Interviewer: The target is a YbaB/EbfC family DNA-binding protein from Pseudonocardiaceae.

Target sequence: MSEPRWDGLLSGDPGQAERSIDDWVEGMRQRADKLQALRAEVERIQVTETSANGAVVVTVDSAGSPVDIRFTDRAATVRPEDLGPLVMGCLRAARARITAQVQAATEATVGADLPDTRRMVVDNYRDRFGEPAPPPPRRTRRDDDDFGDDSYLA

Starting minibinder: DLDRVTAGLSPRERREFLRLLRALLRRARELTAIATEILAFVFFRTGRDDEKSRRNLREWVAEFVHR

Modelled complex:
């Protein structure tokens, strides 16, 4: 965030000083518009997950609340006692993808103009919903047979 | 500091300059308040009880608004 450039104000040209202040206020207005767009995009986020067997489809919103749960024809071959776990698995998987959707929304709306704002918003959602785990560490050959003997500082 | 900026102005011109400057600063504060309200909505949509989140928002607002 930038403050007005006072050098233009000290030039003694009132027209130049007025234009400099107008530019600063206009920049603030443009950033506020981008935040309005961010809010709209976050409110529109829906994440849909389908179970591996295709029997269950769950959709959540950006708050992590399920807004739709569907059962396909494949659900007819699933024991009733197994449907609940499938729904809960889809719900958890869908919620795990919310942070990435919010991060994309921040990039599409506020972009590089408000980097602290992007970080604060994404961190809040990451604390709530997490983000995909990084790739597993590769095993090293320094451990003899396997990693299970002893490990270095990880 | 204002004295340096207004040194070449008549008393009437100085009053008009200060009035315009205050009006522009008020508009900037209004825009900041709007942005803060939007961020609070987005930020607290995911949680209901989070002192850390409130502190982080307050620190951001302080950076956005001149201290």
């Amino acid at each position: 965030m930038s403050e007005p450039r006072w050098d233009g104000l000290l030039s003694g040209d009132p027209g130049q000083a007025e234009r400099s202040i107008d530019d600063w206020v206009e920049g603030m207005r443009q950033r506020a518009d981008k935040l309005q767009a961010l809010r709209a995009e976050v409110e529109r986020i829906q994440v849909t997950e389908t179970s591996a067997n295709g029997a269950v489809v769950v959709t959540v919103d950006s708050a992590g609340s399920p807004v739709d749960i569907r059962f396909t024809d494949r659900a007819a071959t699933v024991r009733p006692e197994d449907l609940g776990p499938l729904v809960m698995g889809c719900l958890r998987a869908a919620r795990a993808r919310i942070t990435a959707q919010v991060q994309a929304a921040t990039e599409a709306t506020v972009g590089a103009d408000l980097p602290d704002t992007r970080r604060m918003v994404v961190d809040n959602y990451r604390d709530r919903f997490g983000e995909p785990a990084p790739p597993p560490p590769r095993r090293t050959r320094r451990d003899d047979d396997d990693f299970g003997d002893d490990s270095y500082l990880a | 500091d204002l004295d340096r900026v207004t040194a070449g102005l008549s008393p009437r011109e100085r009053r008009e300059f200060l009035r315009l400057l205050r009006a522009l600063l008020r508009r900037a504060r209004e825009l900041t308040a709007i942005a803060t309200e939007i961020l609070a909505f987005v930020f607290f949509r995911t949680g209901r009880d989070d002192e850390k989140s409130r502190r982080n928002l307050r620190e951001w607002v302080a950076e956005f608004v001149h201290r």

All structures and binding effects here, however plausible, are computed rather than measured.

What does the binder replacement Ile38→Pro do?

Designer: The starting reference has no reliable pose, so Ile38's partners are unknown. Predicted binding is weaker, and the pose stays uncertain. Proline probably disrupts the binder's second helix.

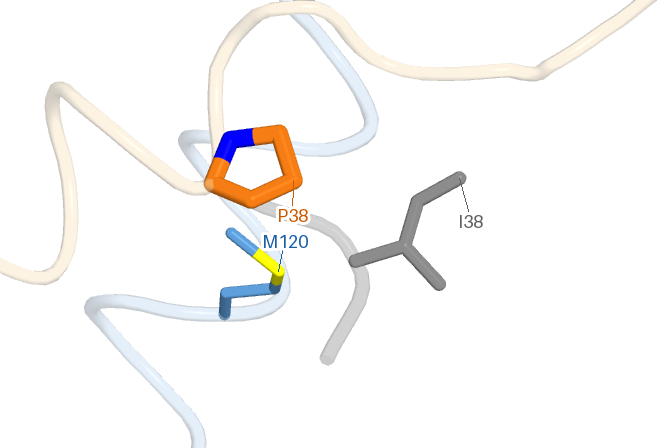
Ile38→Pro near target Met120, with the old binder overlaid on the new pose, the old side chain gray, the new orange and target residues blue. These views use one predicted model apiece and draw its polar contacts as dashes; some don't hold up in repeat predictions, and the text doesn't count them.

Interviewer: And Phe41→His, in the same helix?

Designer: Phe41's partners are equally uncertain. Computed binding hardly moves, and there is still no dependable pose to interpret.

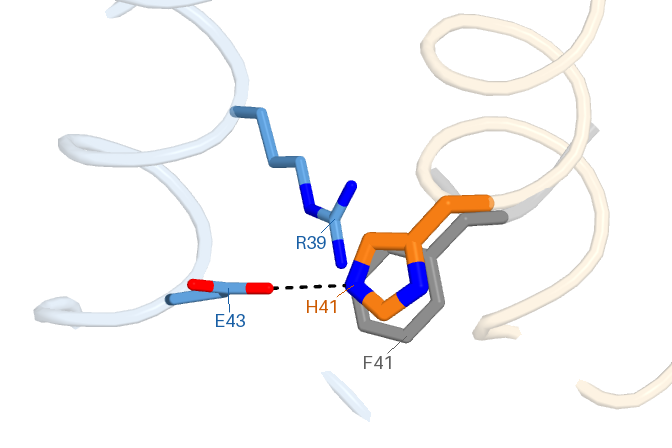
Phe41→His with target Arg39 and Glu43.

Interviewer: What about Leu20→Arg?

Designer: Leu20, also in helix 2, has no contacts I can trust. Predicted binding is far stronger, and this variant becomes the reference. Arg20 forms a salt bridge with target Glu18, a charge pairing that may help settle the binder in one position.

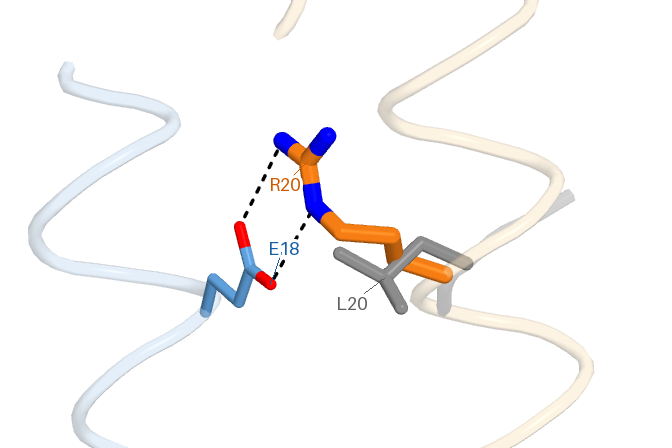
Leu20→Arg with target Glu18, the old binder overlaid on the new pose.

Interviewer: Next door, Leu21→Ile?

Designer: Leu21 rests against target Trp6 and Ile21. The replacement is predicted to improve binding and is kept. The isoleucine still meets target Ile21 but trades Trp6 for Glu18, so its branching may fit the target helix better.

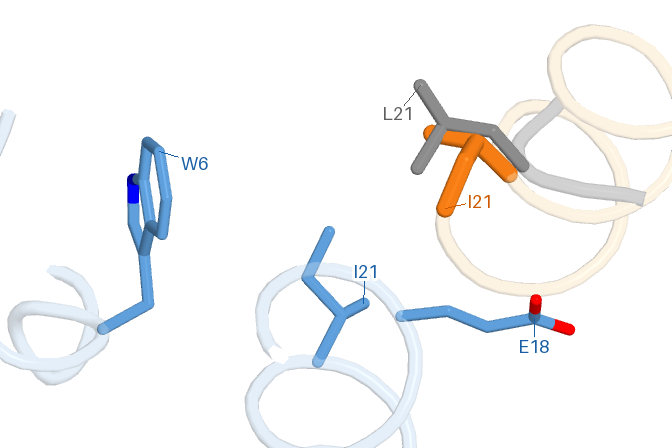
Leu21→Ile with target Trp6, Glu18 and Ile21.

Interviewer: How does Phe17→Ile fare?

Designer: Phe17, in helix 2, leans on target Pro14. Predicted binding is about the same, so phenylalanine stays. Isoleucine keeps that contact and adds target Glu18, while binder Arg67 hydrogen-bonds to the backbone of target Asp113. Either hydrophobic side chain seems adequate here.

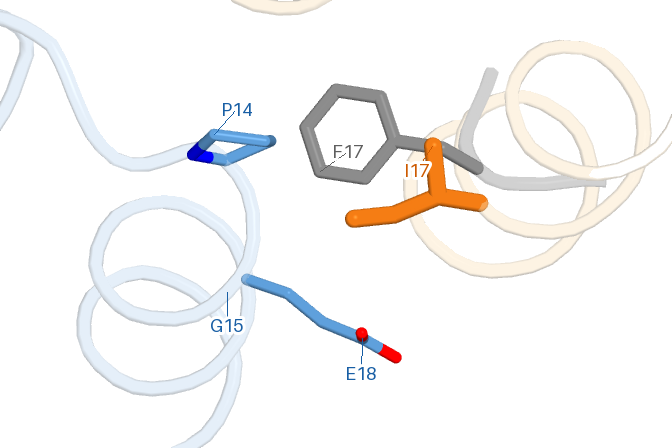
Phe17→Ile with target Pro14, Gly15 and Glu18.

Interviewer: And Thr46→Pro?

Designer: This loop threonine touches target Tyr125 and Arg128, its backbone hydrogen-bonding to the latter. Computed binding holds level, and the reference stands. Proline preserves those interactions and adds target Phe129, while binder Arg4 bonds to the backbone of target Leu10. The loop apparently accommodates a rigid ring.

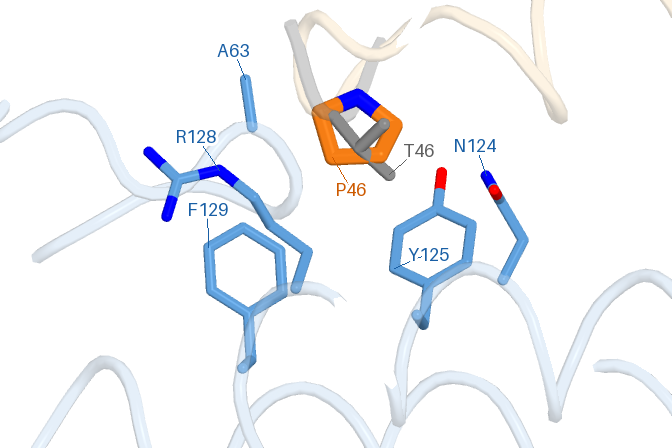
Thr46→Pro with target Tyr125, Arg128 and Phe129.

Interviewer: Back in helix 2, what does Leu31→Met do?

Designer: Leu31 lies against target Met28 and Arg29. The replacement is predicted to destabilize the complex and is dropped. Methionine has the same partners, but binder Leu24 loses target Val25, and binder Phe43 loses its backbone hydrogen bond to target Asn124. The longer, more flexible side chain may shift how the helix sits.

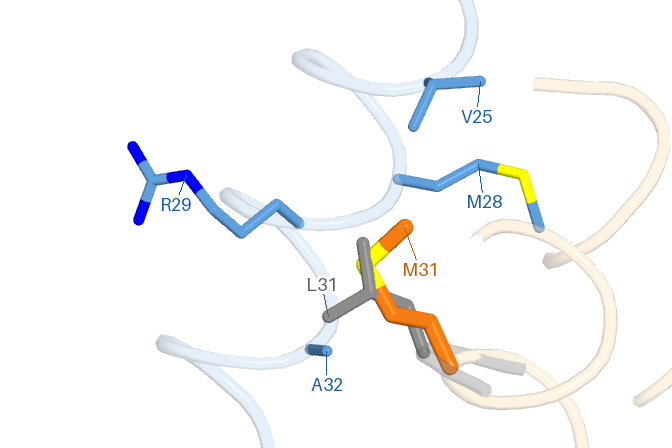
Leu31→Met with target Val25, Met28, Arg29 and Ala32.

Interviewer: What about Trp60→Ser, in helix 3?

Designer: Trp60 has no consistent partner on the target. Computed binding goes up sharply, making this the reference. Ser60 hydrogen-bonds to target Thr117, and target Asn124 gains a hydrogen bond from binder Ser53 while losing the one to binder Phe43's backbone. Removing the bulky ring plausibly lets helix 3 sit better against the target.

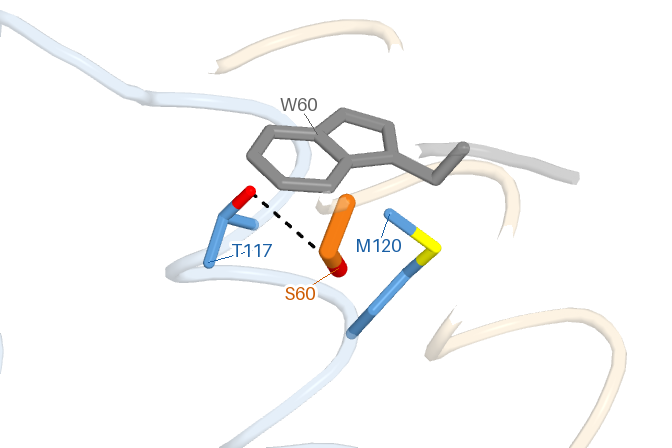
Trp60→Ser with target Thr117 and Met120, the old binder overlaid on the new pose.

Interviewer: And Ile38→His?

Designer: Ile38 now nestles against target Leu35, Gln36 and Arg39. Predicted binding is essentially unchanged, so isoleucine remains. Histidine meets the same residues, while binder Val42 gains target Leu38 and Arg39, and binder Arg45 gains target Tyr125. Unlike proline in the starting design, histidine presumably leaves the helix intact.

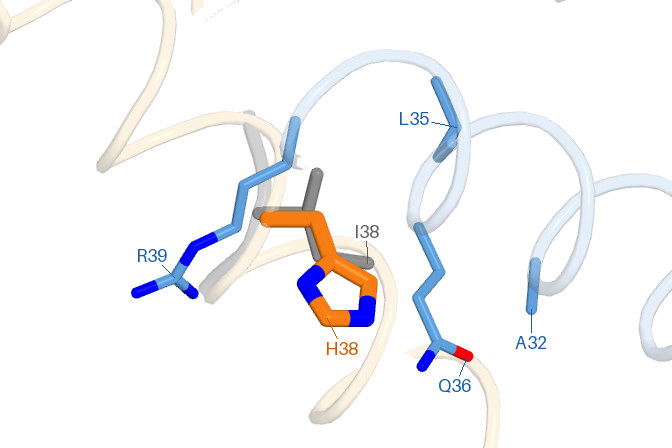
Ile38→His with target Leu35, Gln36 and Arg39.

Interviewer: At the binder's N-terminus, Asp1→Asn?

Designer: Asp1 makes no lasting target contact. The replacement is predicted to be neutral and is not kept. Asparagine grazes target Asp7 and Leu10, and binder Val5 reaches that leucine, but binder Thr46 loses its backbone bond to target Arg128. This terminus probably contributes little.

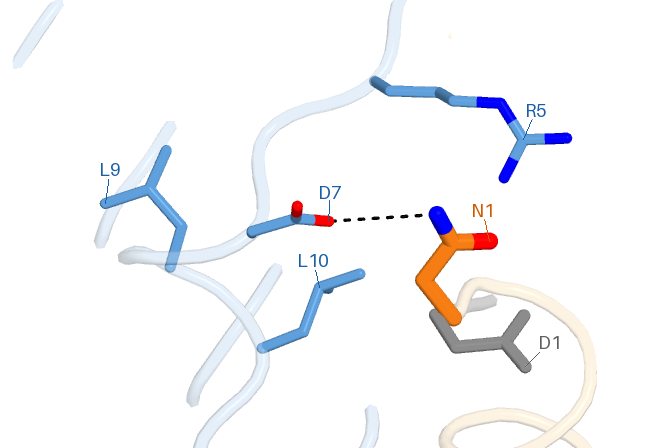
Asp1→Asn with target Asp7 and Leu10.

Interviewer: What happens with Leu24→Arg?

Designer: Leu24, in helix 2, contacts target Ile21, Asp22 and Val25. Computed binding stays about level, so leucine is retained. Arginine forms salt bridges with target Glu18 and Asp22 while still touching Ile21 and Val25, and the binder's N-terminal stretch engages target Leu10. The cost of partly burying a charge may offset those gains.

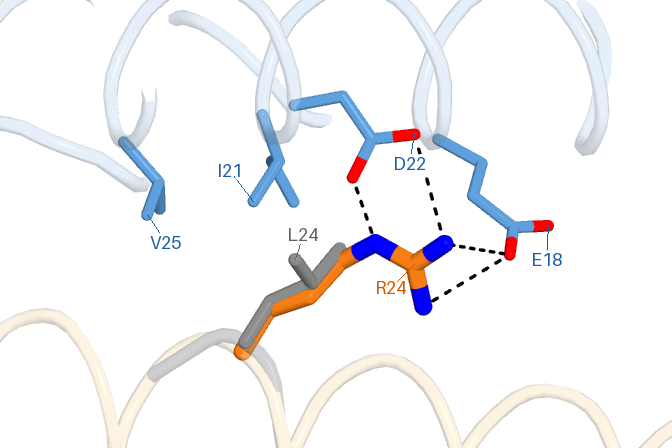
Leu24→Arg with target Glu18, Ile21, Asp22 and Val25.

Interviewer: At the binder's C-terminus, Arg67→Asp?

Designer: Arg67 lies against target Arg31, bringing positive charges together. Predicted binding barely differs, and the reference holds. Asp67 hydrogen-bonds to that arginine through its backbone. The repulsion it removes was perhaps mild.

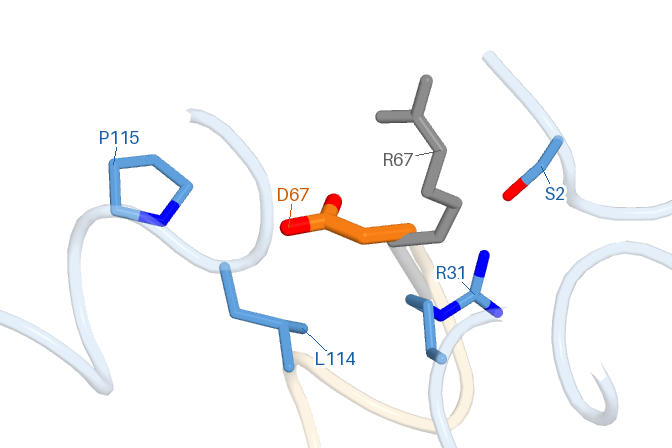
Arg67→Asp with target Arg31, Leu114 and Pro115.

Interviewer: How about Leu25→Arg?

Designer: Leu25, in helix 2, only brushes target Ile21 and Trp24. There is no real change in computed binding, so leucine stays. Arginine forms a salt bridge with target Glu3, and binder Thr32 meets target Met1. Contacts with a potentially mobile chain end may be worth little.

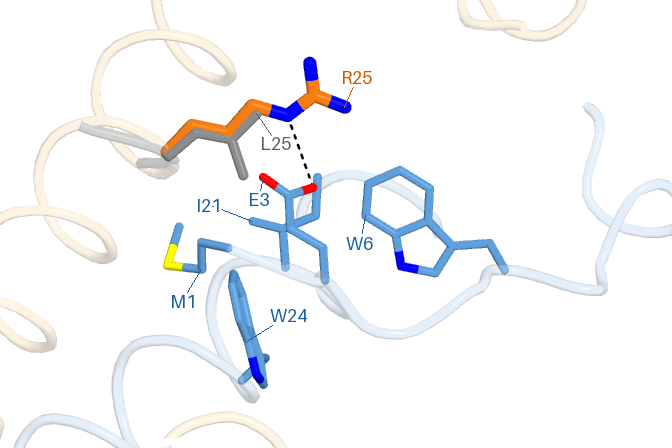
Leu25→Arg with target Met1, Glu3, Ile21 and Trp24.

Interviewer: What does Thr46→Pro do now that the binder carries Ser60?

Designer: Here Thr46 touches target Tyr125, Arg128 and Phe129, with its backbone bond to Arg128. Predicted binding is again similar, and threonine remains. Proline keeps all of this, and binder Phe43 regains its backbone bond to target Asn124. Threonine's hydroxyl appears dispensable.

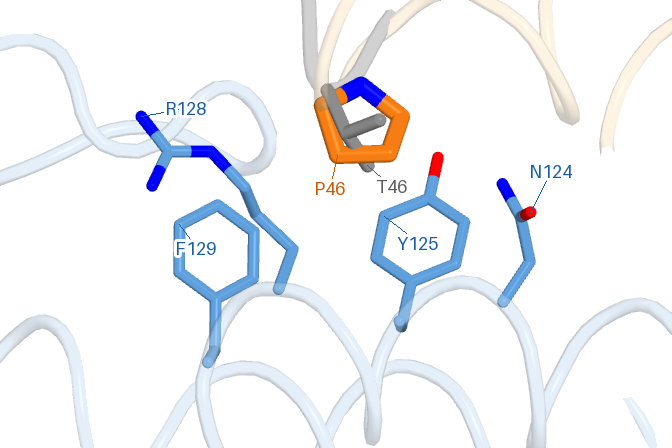
Thr46→Pro with target Asn124, Tyr125, Arg128 and Phe129.

Interviewer: And Arg67→Val?

Designer: Arg67 still adjoins target Arg31. The variant roughly matches the reference in computed binding and is set aside. Valine keeps the contact without the charge, again suggesting that the repulsion costs little.

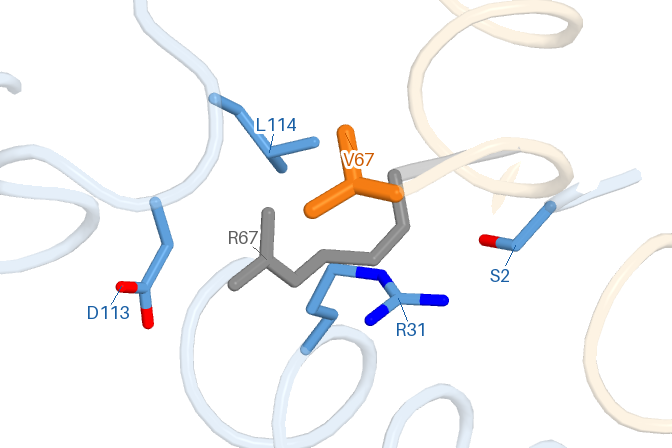
Arg67→Val with target Arg31, Asp113 and Leu114.

Interviewer: What about Arg67→Glu, replacing that same neighbour of target Arg31?

Designer: It is predicted neither to strengthen nor to weaken binding appreciably, so arginine stays. Glutamate touches target Arg31, Asp113 and Leu114, hydrogen-bonding to the leucine's backbone. However, its charge lies near that of Asp113, and binder Arg48 approaches target Arg128, so gains and repulsions may cancel.

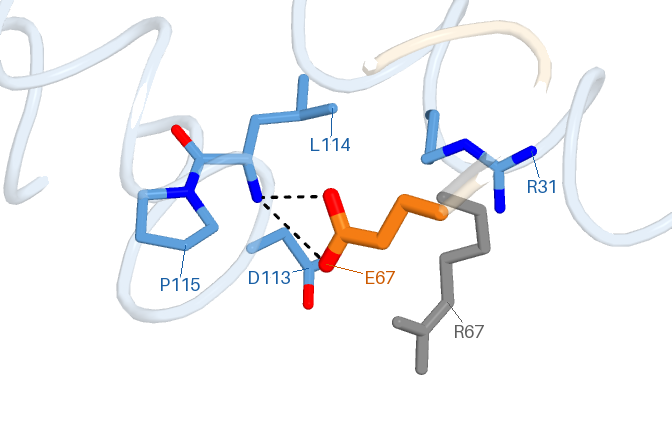
Arg67→Glu with target Arg31, Asp113 and Leu114.

Interviewer: Which design is best overall?

Designer: The Leu20→Arg/Leu21→Ile/Trp60→Ser variant, with a confidently modelled interface and far stronger predicted binding than the start.

Its sequence: DLDRVTAGLSPRERREFLRRIRALLRRARELTAIATEILAFVFFRTGRDDEKSRRNLRESVAEFVHR

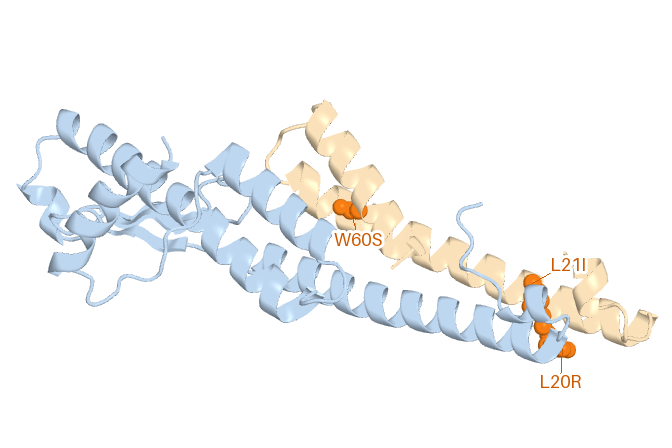
The whole final complex, with the target pale blue, the binder pale orange and the Leu20→Arg/Leu21→Ile/Trp60→Ser side chains as orange spheres.

Interviewer: So what does this target want from a binder?

Designer: The predictions favor arginine at binder position 20 to pair with target Glu18, isoleucine at 21 against target Ile21, and a small polar serine at 60 to hydrogen-bond with target Thr117.

Hydrophobic side chains carry much of the remaining modelled interface: binder Phe17, Leu24, Leu31 and Ile38 follow the target from Pro14 to Arg39. Binder Phe43 covers target Met120 and Val121, binder Phe64 meets target Met28 and Leu35, and binder Arg45 and Lys52 pair with target Asp61 and Asp127, though no variant tests these four positions.

The predictions argue against proline at helical position 38, methionine at 31 and bulky tryptophan at 60, while tolerating proline at loop position 46 and either charge at 67. Extra salt bridges are no guarantee: those from positions 24 and 25 leave computed binding about where it was.